Student: The target is an RNA polymerase sigma-70 region 2 domain-containing protein from Acholeplasmatales. Its sequence is: MTSEDISLLKQKDEATFNEFYNKYHKLFFSIIYKTIKNFQVTEELVIDVFCKILEDLDQYRGGNFKYWCITIAKNMAYMYLRKVIQERQTMEKYVEMETTKTDDSDKPDTVSEELLTEIKAIVDGETYEIIIMHLVQNLKFREIAVTKNMTTSSVIGKYDRGIKKIRSRIDYESYR

The binder is a nanobody, numbered sequentially along its chain, and starts as: EVQLVESGGGLVQAGGSLRLSCVASGIRLYRHVIAWYRQPPGNERDWVATIIRKFTMYADSVKGRFTVSRDNAKNTLYLQMNSLEPEDTATYYCWDYVSGIWGQGTLVTVSS

Predicted structure:
Amino acid sequence: MTSEDISLLKQKDEATFNEFYNKYHKLFFSIIYKTIKNFQVTEELVIDVFCKILEDLDQYRGGNFKYWCITIAKNMAYMYLRKVIQERQTMEKYVEMETTKTDDSDKPDTVSEELLTEIKAIVDGETYEIIIMHLVQNLKFREIAVTKNMTTSSVIGKYDRGIKKIRSRIDYESYR
Amino acid sequence: EVQLVESGGGLVQAGGSLRLSCVASGIRLYRHVIAWYRQPPGNERDWVATIIRKFTMYADSVKGRFTVSRDNAKNTLYLQMNSLEPEDTATYYCWDYVSGIWGQGTLVTVSS
Repeated sequence: MTSEDISLLKQKDEATFNEFYNKYHKLFFSIIYKTIKNFQVTEELVIDVFCKILEDLDQYRGGNFKYWCITIAKNMAYMYLRKVIQERQTMEKYVEMETTKTDDSDKPDTVSEELLTEIKAIVDGETYEIIIMHLVQNLKFREIAVTKNMTTSSVIGKYDRGIKKIRSRIDYESYR
Repeated sequence: EVQLVESGGGLVQAGGSLRLSCVASGIRLYRHVIAWYRQPPGNERDWVATIIRKFTMYADSVKGRFTVSRDNAKNTLYLQMNSLEPEDTATYYCWDYVSGIWGQGTLVTVSS
């Protein structure tokens, strides 16, 4: 896009926005989908990228405009995944605390199929099962160990390495 | 399957008001970029307004008179048309940038 095109986009010129959308929406989809691996979530995040670009366009200081837009798309994908993983870790701590107090059947478990698919793409099948059993099915590590005929320390090790691997993919992409 | 269905068109006197609706199925309107277009009799389709999340854009000919809004619970897009002029006579369509699907249109006739 030229400097004139960027100026028209700041003014919310429809013809310029239409051209911008048609040029970039498949690119943003491709970038985000590599991380998210879910069509519907990716589709929503692509729209968020366009909104963020429009919000921040007055603050664009020059340089490679395409690269600036790509950076926004990558950051949105990573923030989404990081937030979902952090919400899972927070919920895990709450479950551990509450199992020492009382049992409550009111389950706030809203783990989307999209998140489960993403984790499955990052870690091996056994590690995936351990993560699901602990985070989604609320099994303690010793219960998982019995079920999978493993030691508790082996289960914890696979879980911890799996979570670190998921986090490492997020952290690596954040430096771009 | 994505479908967009417009309604609320009709005959109105110049200076009057009308509200059009676009009900979506197969998509969530909040997740998409949606536009209103209009086709005057015997002419090409002209852009009217676009909504993306909280952002709205309007053609110069309708700014200050038309307002686009969305009700996420009803998955419905609205076009509030005020101070209507005979030149606003057209078939009005909603269009989804993401799917490329057009609605079937609703006719608005503004009499002088």

What is the site like?

Tutor: It is mostly helical, with the target's F17, Y21, I47, C51 and L54 offering packing surface among charged residues such as K12, E14, E44, D48 and E55. The nanobody meets it with all three CDR loops and framework W47. All the structures and binding effects we discuss are computed judgments about the interface, not measurements.

Student: What does R31N in CDR1 do?

Tutor: This variant is predicted to bind much more tightly, and becomes the current lead. R31 forms a salt bridge with target E44; asparagine gives that up but still rests against E44. Elsewhere, binder Y97 gains a hydrogen bond to target N18. The shorter side chain may let the nanobody settle better.

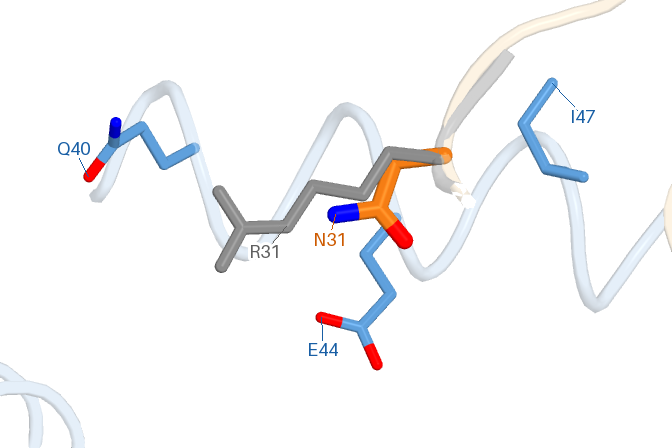
R31N is shown with the old side chain gray, the new one orange, and target Q40, E44 and I47 blue. The close-ups each come from a single predicted structure, whose polar contacts are dashed; the description keeps to bonds found in a majority of the models.

Student: What about V33F+M57Y?

Tutor: Predicted binding is greatly reduced, so neither mutation is kept. In the lead, V33 of CDR1 touches target Y21, and M57 of CDR2 lies against target K12 and F17. The variant cannot be placed reliably on the target. Two added rings may crowd this surface, but their effects cannot be separated.

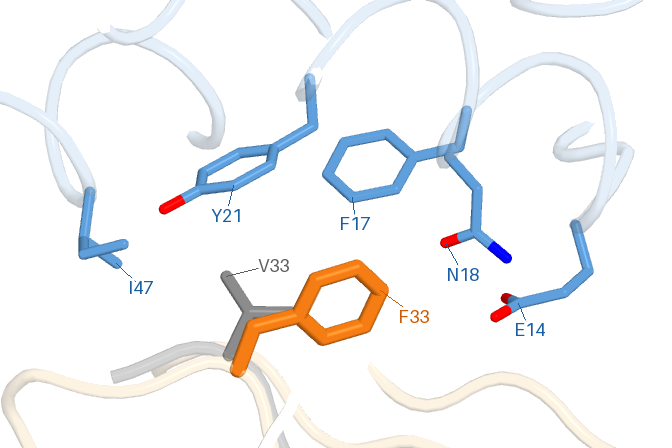
V33F is shown near target F17, N18 and Y21.

Student: And I52M+R53S+K54N, in CDR2?

Tutor: It is expected to be a far weaker binder, and the lead stands. Binder I52 and R53 normally cover target I47 and C51. R53 also hydrogen-bonds to the target's E44 backbone and pairs with its D48, while binder K54 pairs with target E55. No dependable complex emerges, plausibly because two positive charges facing an acidic helix are gone.

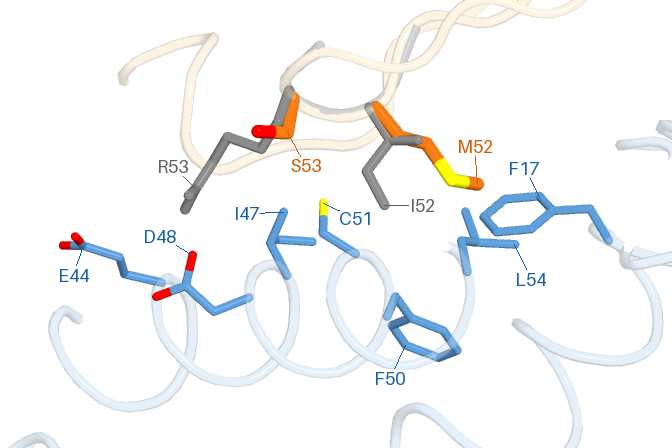
I52M+R53S is overlaid on the earlier pose, near target E44, I47, D48 and C51.

Student: How does I52L+F55Y fare?

Tutor: Predicted binding is improved, and both mutations join the current lead. L52 covers target I47 and C51 as isoleucine does. Y55, also in CDR2, keeps phenylalanine's contacts with target K12 and L54, but not C51 and E55. The backbone of binder T56 gains a hydrogen bond to target K12, while binder K54 loses its salt bridge. The loop may sit more favorably, though neither mutation can take sole credit.

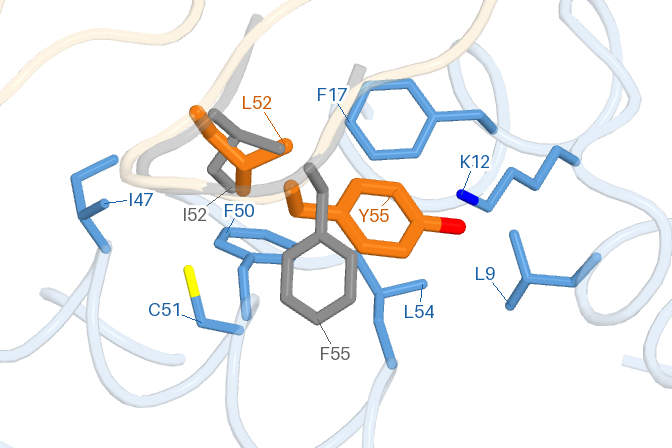
I52L+F55Y is shown with target K12, I47, C51 and L54.

Student: What happens with R28Y in CDR1?

Tutor: Predicted binding is essentially unchanged, and the lead keeps R28. Arginine makes a salt bridge with target E44, whereas tyrosine finds no lasting contact. That charge pair seems to contribute little.

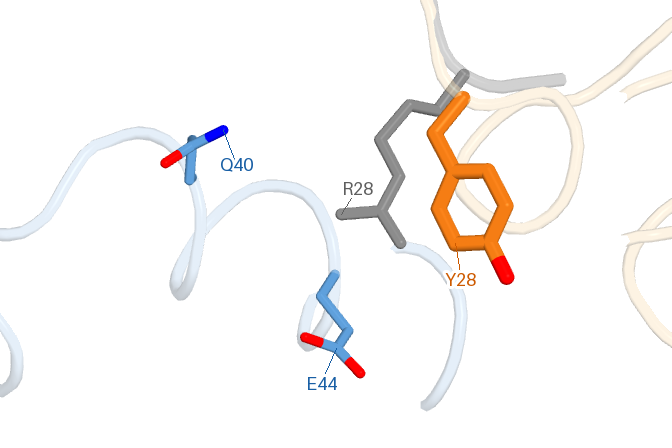
R28Y is shown with target Q40 and E44.

Student: And N31V?

Tutor: It is predicted to be harmless but no real help, so N31 stays. Valine still touches target E44 and also reaches E43. A compact side chain apparently serves here whether or not it is polar.

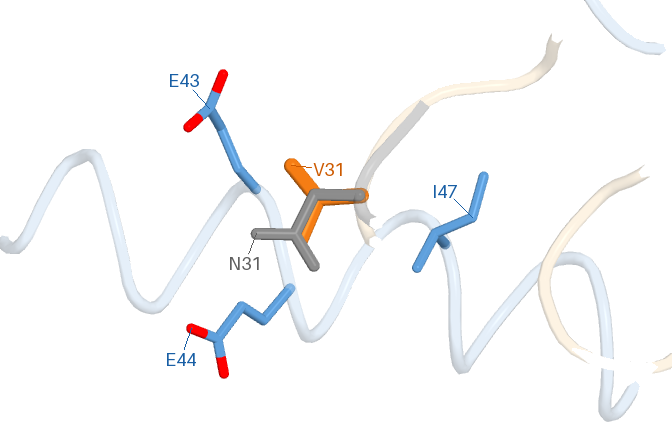
N31V is shown beside target E43, E44 and I47.

Student: What does L52Q+T56I do?

Tutor: This pair is predicted to be very harmful and is dropped. In the lead, L52 sits on target I47 and C51, and the T56 backbone bonds to target K12. The variant has no trustworthy placement. A polar glutamine may suit that hydrophobic patch poorly, although T56I could contribute too.

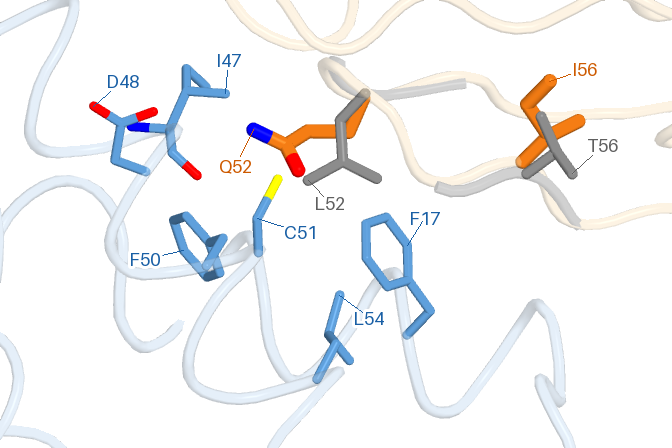
L52Q+T56I is overlaid on the earlier pose, near target F17, I47 and C51.

Student: How about R28Q+Y55W+M57E?

Tutor: It is predicted to bind far more weakly, leaving the lead in place. The mutations remove R28's charge pairing with target E44, enlarge the ring against target K12 and L54, and put an acid where methionine meets target K12, E14 and F17. The resulting arrangement is uncertain. Since R28Y is tolerated, crowding at 55 or repulsion between E57 and target E14 seems the likelier cause.

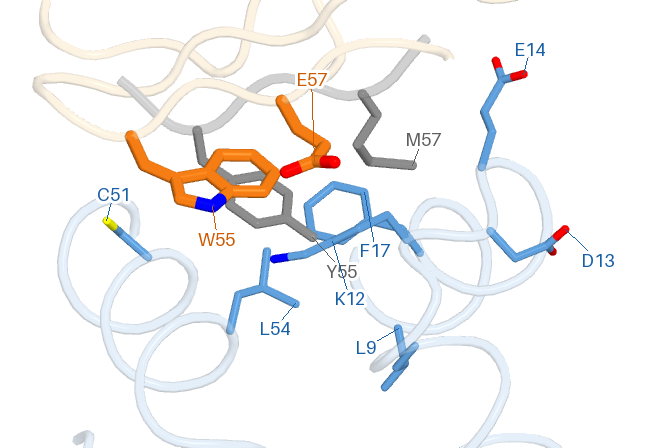
Y55W+M57E is shown with target K12, E14, F17 and L54.

Student: What comes of L52I+T56L+G100Q?

Tutor: It is expected to be a stronger binder, and becomes the current lead. Restored I52 touches target F17 and C51, where leucine touches I47 and C51. L56 keeps the bond to target K12, which uses the binder's backbone rather than threonine's hydroxyl. Position 100 in CDR3 makes no persistent contact before or after. These small differences do not clearly explain the gain.

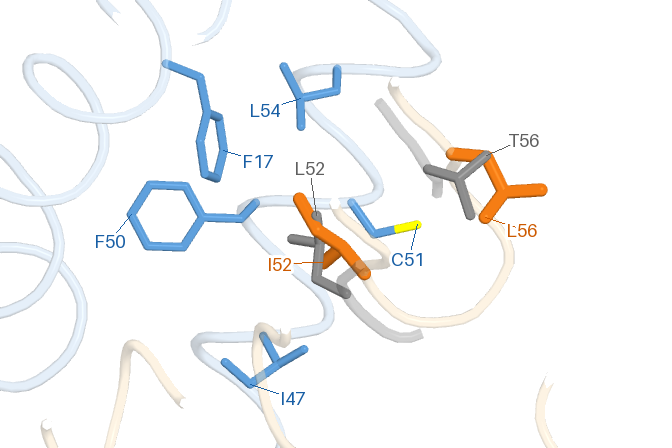
L52I+T56L is shown with target F17, I47 and C51.

Student: And R53E+Y55F+M57F?

Tutor: Predicted binding falls sharply, and none is retained. In the lead, Y55 contacts target K12, L54 and E55, and M57 contacts target K12 and F17. R53 lies across target I47 and C51, bonding to the E44 backbone and D48. The variant yields no reliable complex. Reversing the charge opposite D48 is a reasonable suspect, but is not tested alone.

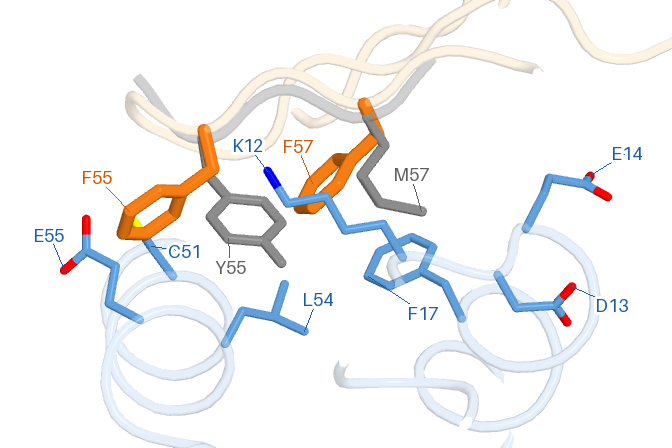
Y55F+M57F is overlaid on the earlier pose, near target K12, F17, L54 and E55.

Student: What about L56V+M57F+Y97A?

Tutor: This variant is predicted to bind much more weakly and is set aside. Y97 in CDR3 spans target F17, N18 and Y21 and hydrogen-bonds to N18; alanine reaches only Y21. V56 just grazes target K12, without the backbone bond, while F57 keeps methionine's partners. Binder I52 and Y55 gain some packing, but N31 and framework Y37 lose hydrogen bonds to target E44 and E14 respectively, and V33 leaves target F17. Losing the large side chain at 97 may loosen the wider interface.

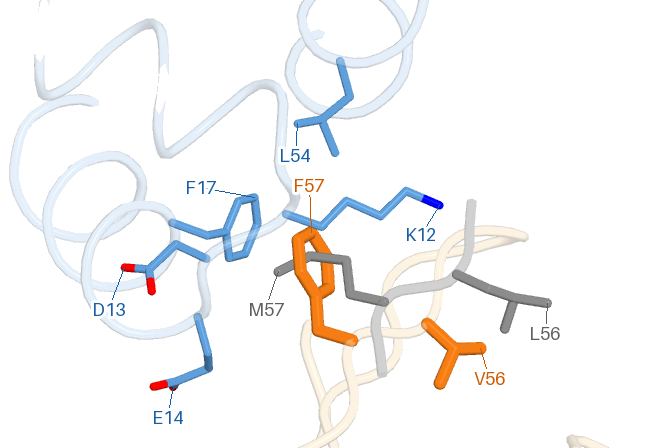
L56V+M57F is shown with target K12, E14 and F17.

Student: How does Y55R+Y97W do?

Tutor: It is expected to be a much weaker binder, so both tyrosines stay. With no credible placement, it is unclear what survives of Y55's contacts around target L54 or Y97's around target F17. Arginine might be repelled by target K12, and tryptophan might be too bulky.

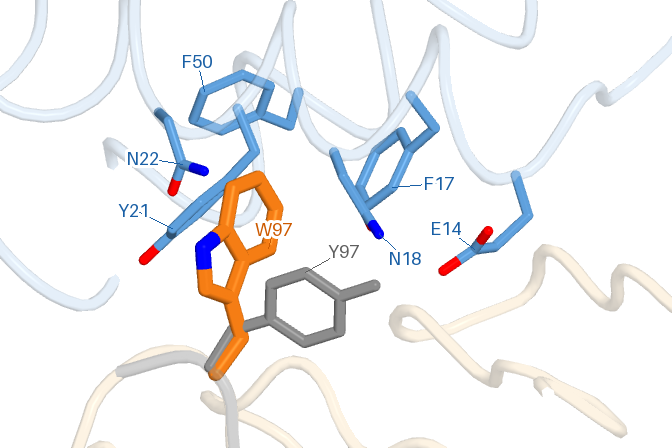
Y97W is overlaid on the earlier pose, near target F17, N18 and Y21.

Student: And I52Y+Y97D?

Tutor: The combination is predicted to be very harmful, and the lead is retained. It puts a large ring where I52 fits against target F17 and C51, and a short acid where Y97 covers target F17, N18 and Y21. The new contacts cannot be read with confidence, but crowding and lost hydrophobic packing are both plausible.

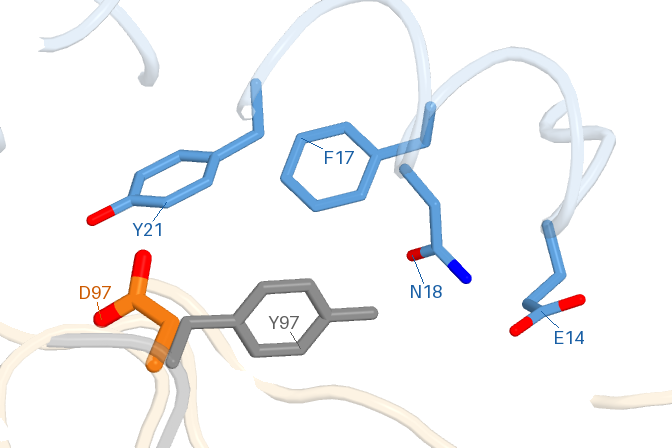
Y97D is overlaid on the earlier pose, near target E14, F17, N18 and Y21.

Student: What does Y97L do?

Tutor: Predicted binding is about the same, and the lead keeps Y97. Leucine still covers target F17, N18 and Y21, without tyrosine's hydrogen bond. Binder Y37 now bonds to target N18 and leans on E14, while binder M57 loses target F17. This suggests that packing at 97 matters more than the ring or hydroxyl, perhaps with Y37 compensating.

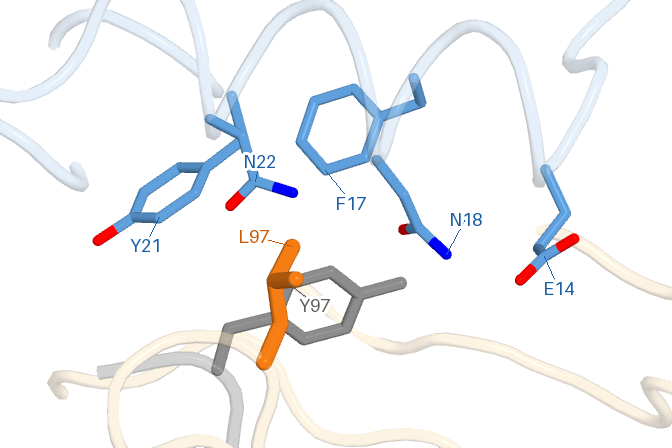
Y97L is shown against target F17, N18 and Y21.

Student: What about Y55D+Y97Q?

Tutor: Predicted binding is greatly reduced, so neither is adopted. D55 trades tyrosine's packing against target K12, L54 and E55 for a salt bridge with K12. Q97 keeps target Y21 and hydrogen-bonds to N22, but leaves F17 and N18. Binder I52 gains target I47, yet V33 loses target F17, and binder Y37 and L56 lose their hydrogen bonds. The new polar contacts apparently cannot replace what is lost.

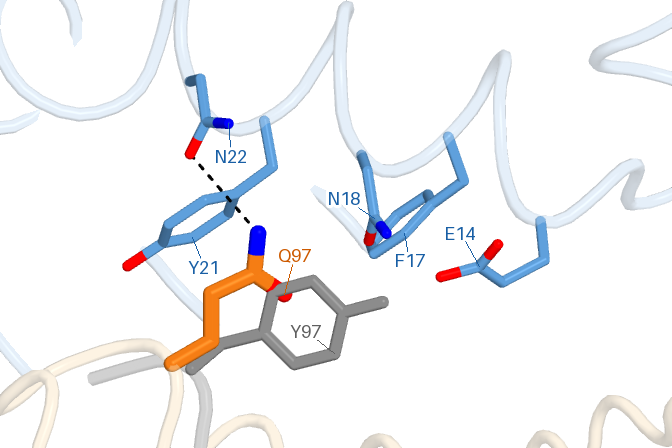
Y97Q is shown with target F17, N18, Y21 and N22.

Student: Which design comes out best overall?

Tutor: The one carrying R31N+F55Y+T56L+G100Q, with position 52 back at isoleucine. Its interface is confidently modelled, and it is predicted to bind much more tightly than the start. Its sequence is: EVQLVESGGGLVQAGGSLRLSCVASGIRLYNHVIAWYRQPPGNERDWVATIIRKYLMYADSVKGRFTVSRDNAKNTLYLQMNSLEPEDTATYYCWDYVSQIWGQGTLVTVSS

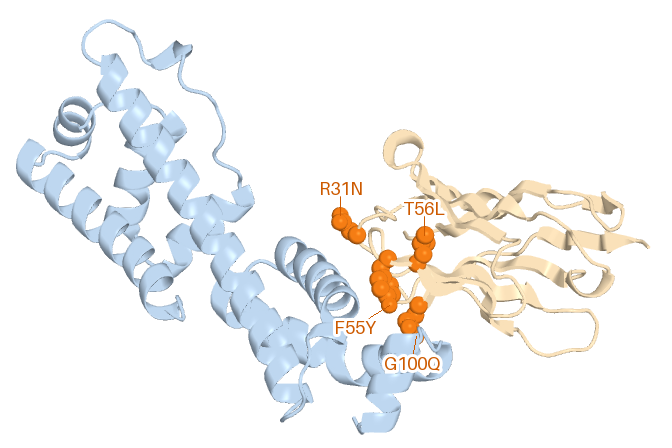
The whole final complex is shown with the target pale blue, the binder pale orange, and side chains that differ from the start as orange spheres.

Student: So what does this target want from a binder?

Tutor: The predictions favor a hydrophobic center with polar contacts around it. In CDR2, that means isoleucine or leucine at 52 against target C51, R53 paired with target D48, tyrosine at 55 against target K12 and L54, and M57 beside target F17, with the backbone at 56 bonding to target K12. In CDR3, tyrosine or leucine at 97 covers target F17, N18 and Y21. In CDR1, they favor compact asparagine or valine over arginine at 31, beside target E44, and keeping V33. Framework Y37 and W47 meet target E14.

They disfavor variants that put polar or charged residues at 52, 55, 57 or 97, add bulkier rings at 33, 52, 55, 57 or 97, shrink 97 to alanine, or replace R53. Those warnings come from combined mutations, so each individual penalty remains an inference.